# Designing a nanobody against the ParE toxin, one mutation at a time

The target is ParE, the toxin half of the ParDE type II toxin-antitoxin system, here from Bacteroidota. The binder is a nanobody of 116 residues. Residues are numbered sequentially along each chain, so the nanobody positions don't follow an antibody numbering scheme.

Target sequence, ParE: MKSYKIKIKDEALVDILNITDWYNERVPNLGLKFQKNTRLQINTLKHNAYSFAIRYKDVRCTLVKKFPFLIHYIIDEDNKVVNVYAIIHTSRNPKIWERKTKK

Starting nanobody: EVQLVESGGGLVQAGGSLRLSCAASGSISSFDAMGWYRQAPGKQRVVVASIILGGIIYYSNSVKGRFTISRDNAKNTVYLQMNSLKPEDTAVYYCWLDDVDGPDYWGQGTQVTVSS

The structures and the outcomes described here all come from computation; nobody has measured binding for any of these designs.

The site on ParE is mostly helical. One part is greasy, with L13, I16 and L17 on helices and I8 on a neighboring strand. Around it lies a polar and charged rim: T20, D21, N24 and E25 on one side, Q35, K36, R39 and N43 on another. A short loop, P28 and N29, completes the site.

In the starting model, the nanobody's CDR2 covers the greasy part. I56 sits on target L13 and L17, L53 on I8 and R39, and Y58 on T20 and D21, with hydrogen bonds to D21 and N24. CDR1 and CDR3 face the positive charges: D32 pairs with R39, D98 with K36 and R39, and D104 with K36. Framework residues R45 and V47 hydrogen-bond to target N29 through their backbones.

Each round starts from the current lead, the best design so far, and a variant replaces it only if it is predicted to be better.

## Round 1: L53F and V100L

Two mutations arrive together. L53, in CDR2, rests on target I8 and R39. V100, in CDR3, touches R39, L40 and N43. Both replacements are larger hydrophobic side chains.

The pair outperforms the starting design in silico and becomes the current lead. F53 now also reaches I16, and L100 adds contact with K36. The extra hydrophobic surface probably helps, but the round can't say which mutation matters more.

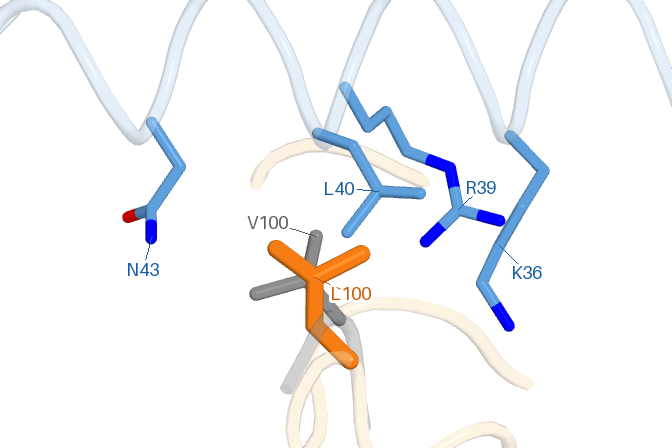
V100L in close-up, with the old side chain in gray, the new one in orange and target residues K36, R39, L40 and N43 in blue. The close-ups each come from a single predicted structure, whose polar contacts are dashed; only those that persist from model to model count as bonds in the text.

## Round 2: D32Q

D32 in CDR1 lies against target R39 and forms a salt bridge with it. Glutamine is polar but carries no charge.

The mutation is predicted to be deleterious, and the current lead stays. Q32 keeps only a marginal contact with R39. Losing the negative charge opposite an arginine is the likely cause.

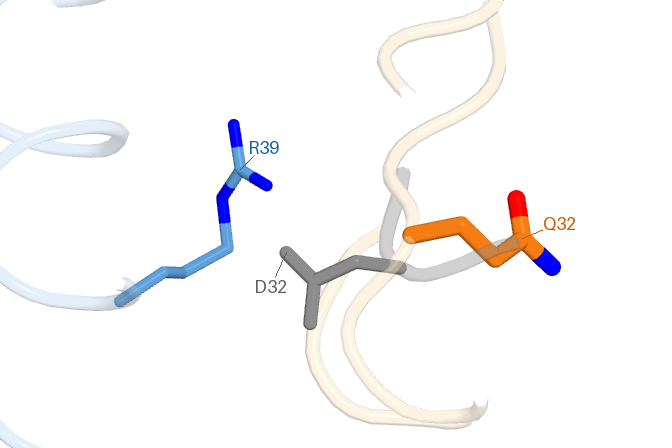
D32Q in close-up, with target residue R39.

## Round 3: Y59K

Y59 is at the edge of CDR2, where it makes only slight contact with target D21. Lysine swaps the aromatic ring for a flexible, positively charged chain.

The prediction is neutral, so the lead is unchanged. K59 is just as loosely placed near D21 as the tyrosine was. A positive charge near an aspartate might have been expected to help, but no salt bridge appears in the model.

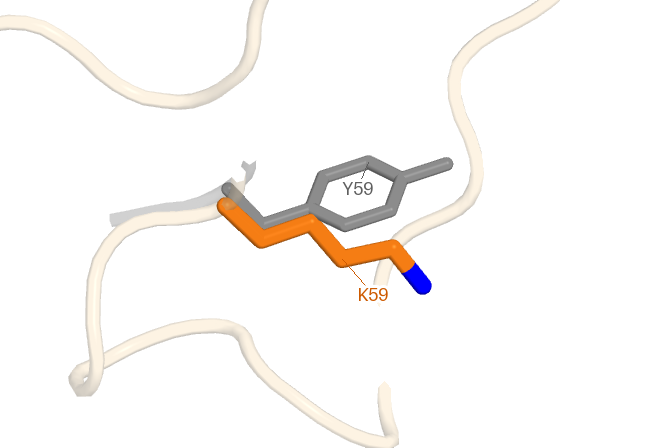
Y59K in close-up; no target residue is close enough to be drawn.

## Round 4: A33K

A33 is a small CDR1 residue that just grazes target R39. Lysine is much longer and brings a positive charge.

This variant underperforms badly in silico and is dropped. The model no longer places the nanobody on the site with any confidence, so there are no new contacts to read. A plausible reason is that a bulky positive side chain is poorly suited to a spot beside R39.

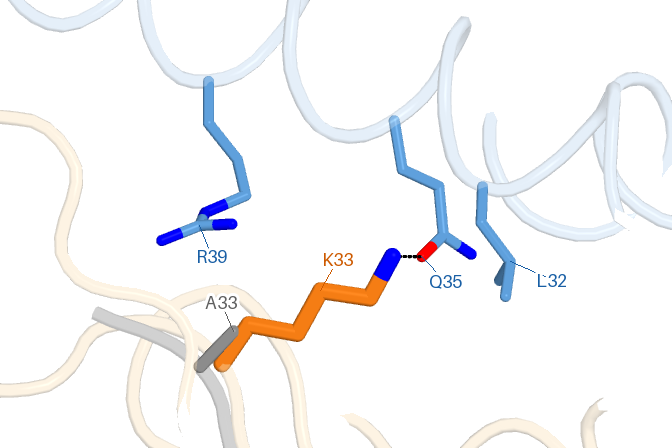
A33K in close-up, with target residues L32, Q35 and R39.

## Round 5: F53A

F53, gained in the first round, covers target I8, I16 and R39. Alanine cuts the side chain back to a single methyl group.

The mutation is predicted to be strongly deleterious, and F53 stays in the lead. A53 has no lasting contact with the target. The lost hydrophobic surface is the likely explanation.

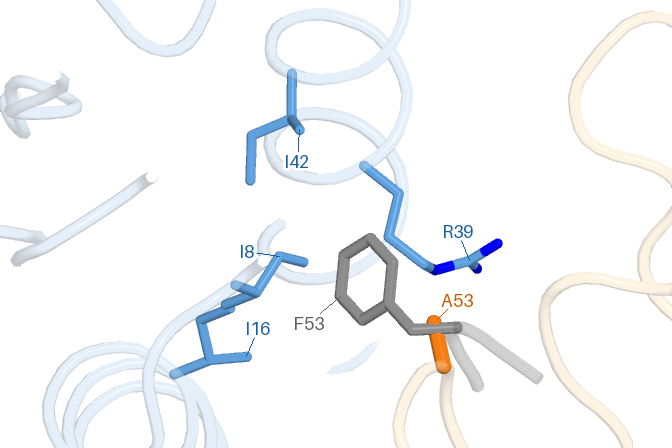
F53A in close-up, with target residues I8, I16, R39 and I42.

## Round 6: D98Y

D98 in CDR3 forms salt bridges with both K36 and R39 of the target and packs against K36. Tyrosine is larger, aromatic and uncharged.

In silico, the variant falls far behind the current lead, which is kept. The predicted complex is too uncertain for Y98 to be assigned contacts. Removing a negative charge shared by two positive target residues probably costs more than an aromatic ring can repay.

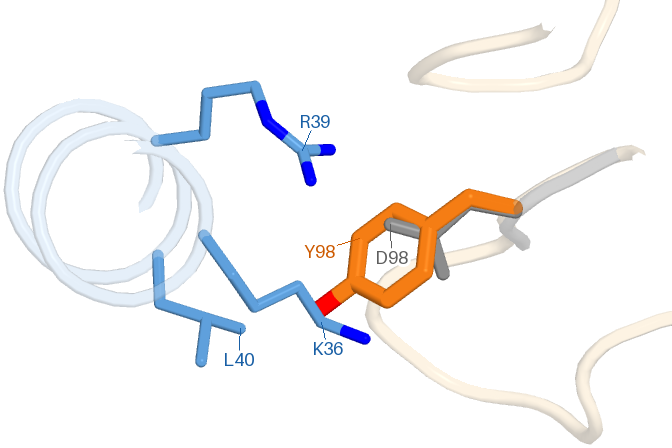
D98Y in close-up, the variant laid onto the earlier design's pose, with target residues K36, R39 and L40.

## Round 7: F53E and Y58N

Both mutations are in CDR2. F53 covers target I8, I16 and R39. Y58 packs on L17, T20 and D21 and hydrogen-bonds to D21 and N24. The replacements are a negatively charged glutamate and a small, polar asparagine.

The double mutant is predicted to be strongly deleterious, so neither change is carried forward. The model loses confidence in how the nanobody docks. A charge in place of F53 suits a greasy surface poorly, and N58 gives up an aromatic ring, but the two effects can't be separated here.

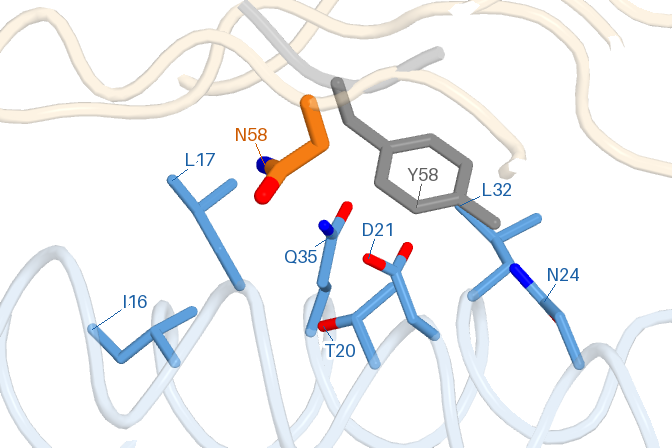
Y58N in close-up, with target residues I16, L17, T20, D21, N24, L32 and Q35.

## Round 8: F53Y and Y58N

Y58N returns with a gentler partner. Tyrosine at 53 keeps the aromatic ring of F53 and adds a hydroxyl group, while N58 again replaces the tyrosine that touches L17, T20, D21 and N24.

The outcome is again far worse in silico, and the lead holds. No reliable pose emerges for either residue. Since F53Y is a modest change, the loss of Y58 is a reasonable suspect, though neither mutation is tested alone.

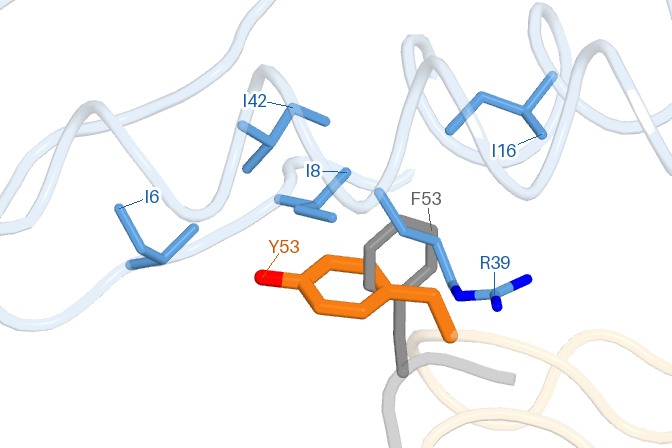
F53Y in close-up, with target residues I6, I8, I16, R39 and I42.

## Round 9: I56L

I56 in CDR2 sits on target L13 and L17. Leucine has the same number of carbons, branched differently.

This mutation outperforms the lead in silico and takes its place. L56 keeps both contacts and adds I16. The leucine shape seems to fit this hydrophobic patch slightly more fully.

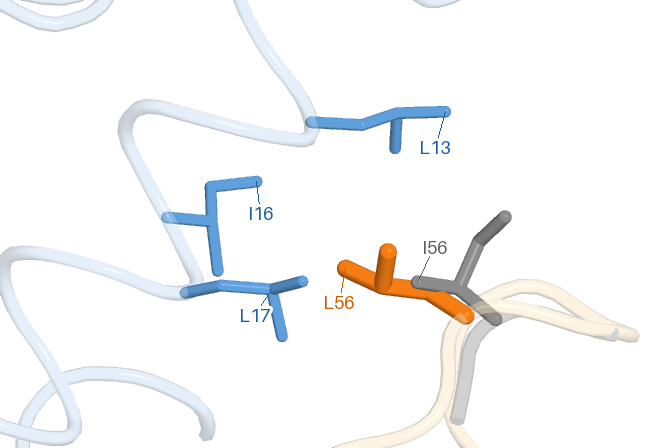
I56L in close-up, with target residues L13, I16 and L17.

## Round 10: Y58H

Y58 packs on target L17, T20 and D21, and in the current lead it hydrogen-bonds to N24. Histidine is also aromatic and polar, but smaller.

The prediction is strongly deleterious, and Y58 remains. H58 still touches L17 and gains a hydrogen bond to D21, but it loses T20 and N24, and neighboring L56 loses I16. Gains elsewhere, including a salt bridge from D104 to K36, don't make up for this. The smaller ring probably covers too little of the site.

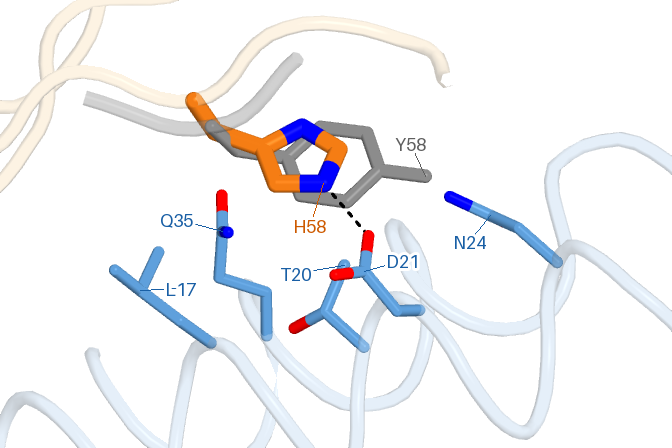
Y58H in close-up, with target residues L17, T20, D21, N24 and Q35.

## Round 11: I57W and Y58F

I57 only brushes target L17, and tryptophan is far bulkier. At the next position, phenylalanine keeps the ring of Y58 but lacks the hydroxyl group.

Together they underperform by a wide margin in silico, so the lead is unchanged. W57 touches L17 no better than I57 did. F58 still packs on L17 and T20 but loses D21 and the hydrogen bond to N24, and L56 again slips off I16. The missing hydroxyl may be important, although the tryptophan could share the blame.

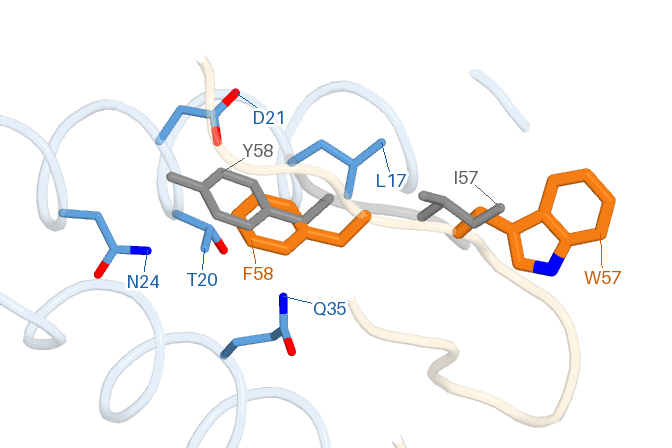
Y58F and I57W in close-up, with target residues L17, T20, D21, N24 and Q35.

## Round 12: L56F

L56 packs on target L13, I16 and L17. Phenylalanine is still hydrophobic, but larger and flat.

The mutation is predicted to be deleterious, and L56 stays. F56 keeps L13 and L17 but loses I16, while nearby F53 picks up L13. More bulk evidently doesn't mean more coverage here; the aromatic ring seems to fit less well than leucine.

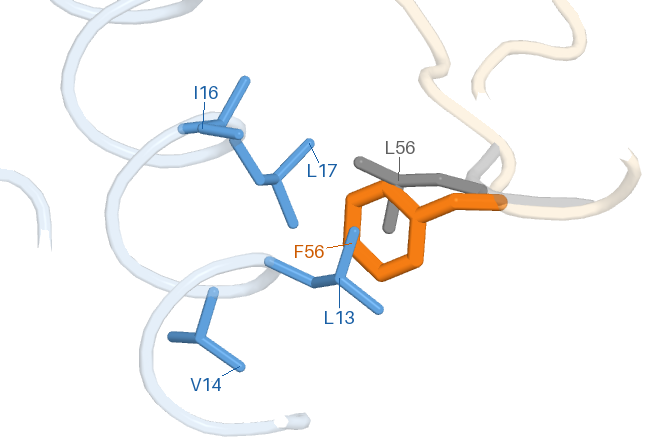
L56F in close-up, with target residues L13, V14, I16 and L17.

## Round 13: S50N

S50, at the start of CDR2, has only glancing contact with target L32 and Q35. Asparagine is longer and ends in an amide.

The variant is predicted to be beneficial and becomes the new lead. N50 forms a hydrogen bond with Q35, while F53 gives up a contact with I42. The likely gain is a polar partner for a polar target residue that the serine left unpaired.

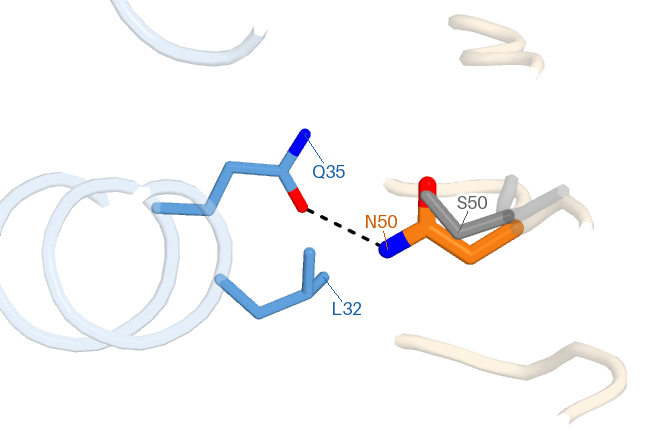
S50N in close-up, with target residues L32 and Q35.

## Round 14: F53L

F53 packs on target I8, I16 and R39. This mutation restores the leucine of the starting design, now in an improved background.

It is predicted to be neutral, so the lead keeps F53. L53 holds I8 and R39 but loses I16. Either large hydrophobic side chain seems to serve here, which leaves open how much L53F contributed to the first round.

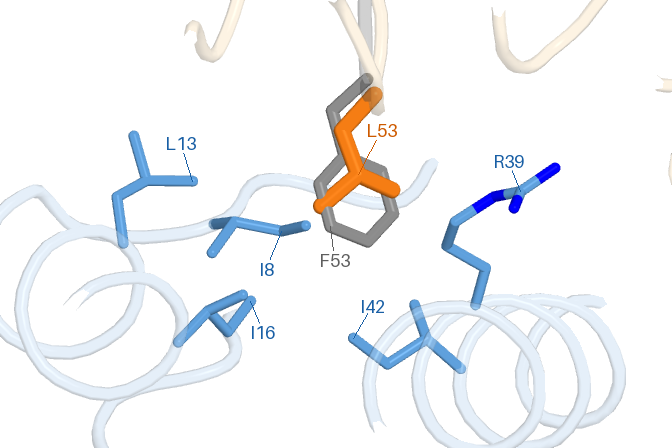
F53L in close-up, with target residues I8, L13, I16, R39 and I42.

## Round 15: D32G and L100K

D32 forms a salt bridge with target R39, and glycine removes its side chain entirely. L100 packs on K36, R39, L40 and N43, and lysine puts a positive charge there.

The pair is predicted to be deleterious and is not kept. G32 has little left to offer R39, and K100 makes no stable contact. Both mutations make the nanobody less negative beside a positive part of the target, which probably hurts, but their shares are unknown.

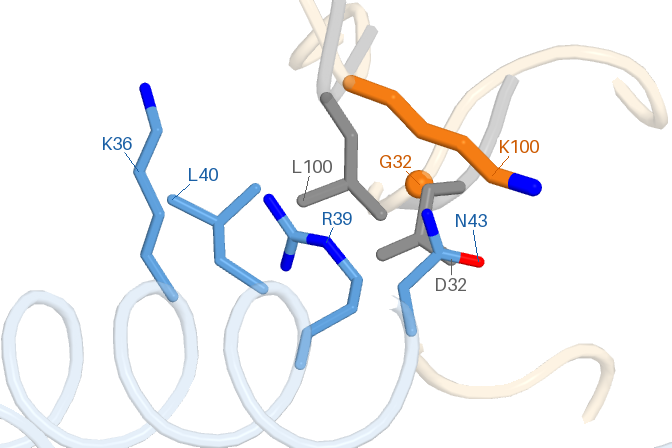
L100K and D32G in close-up, with target residues K36, R39, L40 and N43.

## Round 16: F53H and L100M

F53 covers target I8, I16 and R39, and histidine is a smaller, more polar ring. L100 touches K36, R39, L40 and N43, and methionine is a flexible hydrophobic alternative.

In silico, this combination is far worse than the lead, which stays. H53 loses its steady contacts, whereas M100 keeps all of L100's except K36. The contacts therefore point toward F53H as the larger problem, without proving it.

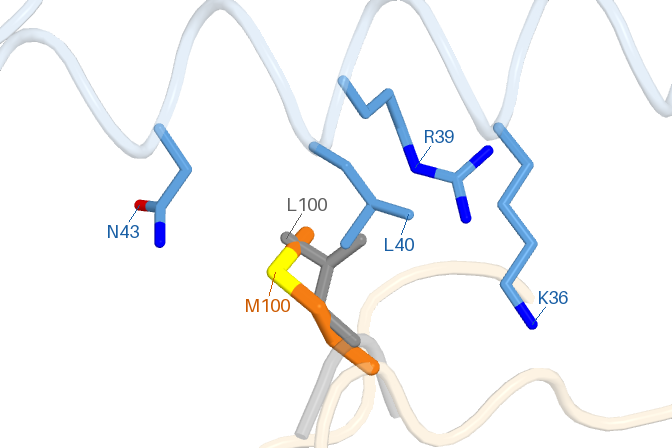
L100M in close-up, with target residues K36, R39, L40 and N43.

## Round 17: Y58L

Y58 packs on target L17, T20 and D21 and hydrogen-bonds to N24. Leucine is hydrophobic, with neither ring nor hydroxyl.

The mutation is predicted to be strongly deleterious, and Y58 is retained. L58 keeps L17 and gains Q35, but loses T20, D21 and the hydrogen bond to N24. Both F53 and L56 lose I16 as well. A purely greasy side chain seems unable to serve the polar side of this spot.

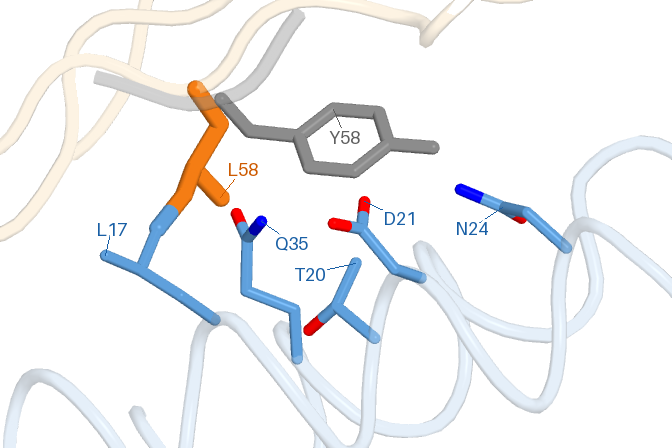
Y58L in close-up, with target residues L17, T20, D21, N24 and Q35.

## The final design

The best design overall is the lead set by S50N. It differs from the starting nanobody by L53F, V100L, I56L and S50N, and it is predicted to be far better, with a confidently modelled interface.

Final nanobody: EVQLVESGGGLVQAGGSLRLSCAASGSISSFDAMGWYRQAPGKQRVVVANIIFGGLIYYSNSVKGRFTISRDNAKNTVYLQMNSLKPEDTAVYYCWLDDLDGPDYWGQGTQVTVSS

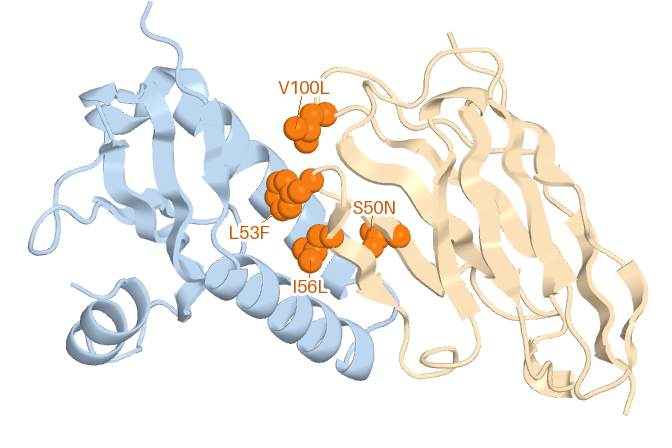
The whole final complex, with the target in pale blue, the binder in pale orange and the side chains that differ from the start shown as orange spheres.

## What this target wants from a binder

The predictions favor a binder that matches each part of the ParE site with its own chemistry.

Over the greasy patch of I8, L13, I16 and L17, they favor well-fitted hydrophobic side chains. Position 56 prefers leucine to both isoleucine and phenylalanine, so shape counts as well as size. Position 53 accepts phenylalanine or leucine about equally, but alanine is far too small. Glutamate, tyrosine and histidine at 53 appear only in failed pairs, so the case against them is weaker.

Where that patch meets T20, D21 and N24, tyrosine at 58 is the side chain to keep. It combines a ring with a polar group, and histidine and leucine each fail alone. Phenylalanine and asparagine also fail, though always alongside another mutation.

Facing K36 and R39, the predictions favor negative charge: aspartate at 98 and at 32. Neutral replacements tested alone at these positions do worse, with the larger penalty at 98. Adding lysine at 33 is best avoided, and lysine at 100 looks unpromising, though it was tried only together with D32G. Leucine at 100 belongs to the final design, but its own contribution was never isolated.

Finally, Q35 rewards a polar partner, which asparagine at 50 supplies. Position 59, at the edge, matters little in the one swap tried there, so the predictions suggest spending design effort on the residues that hold the center.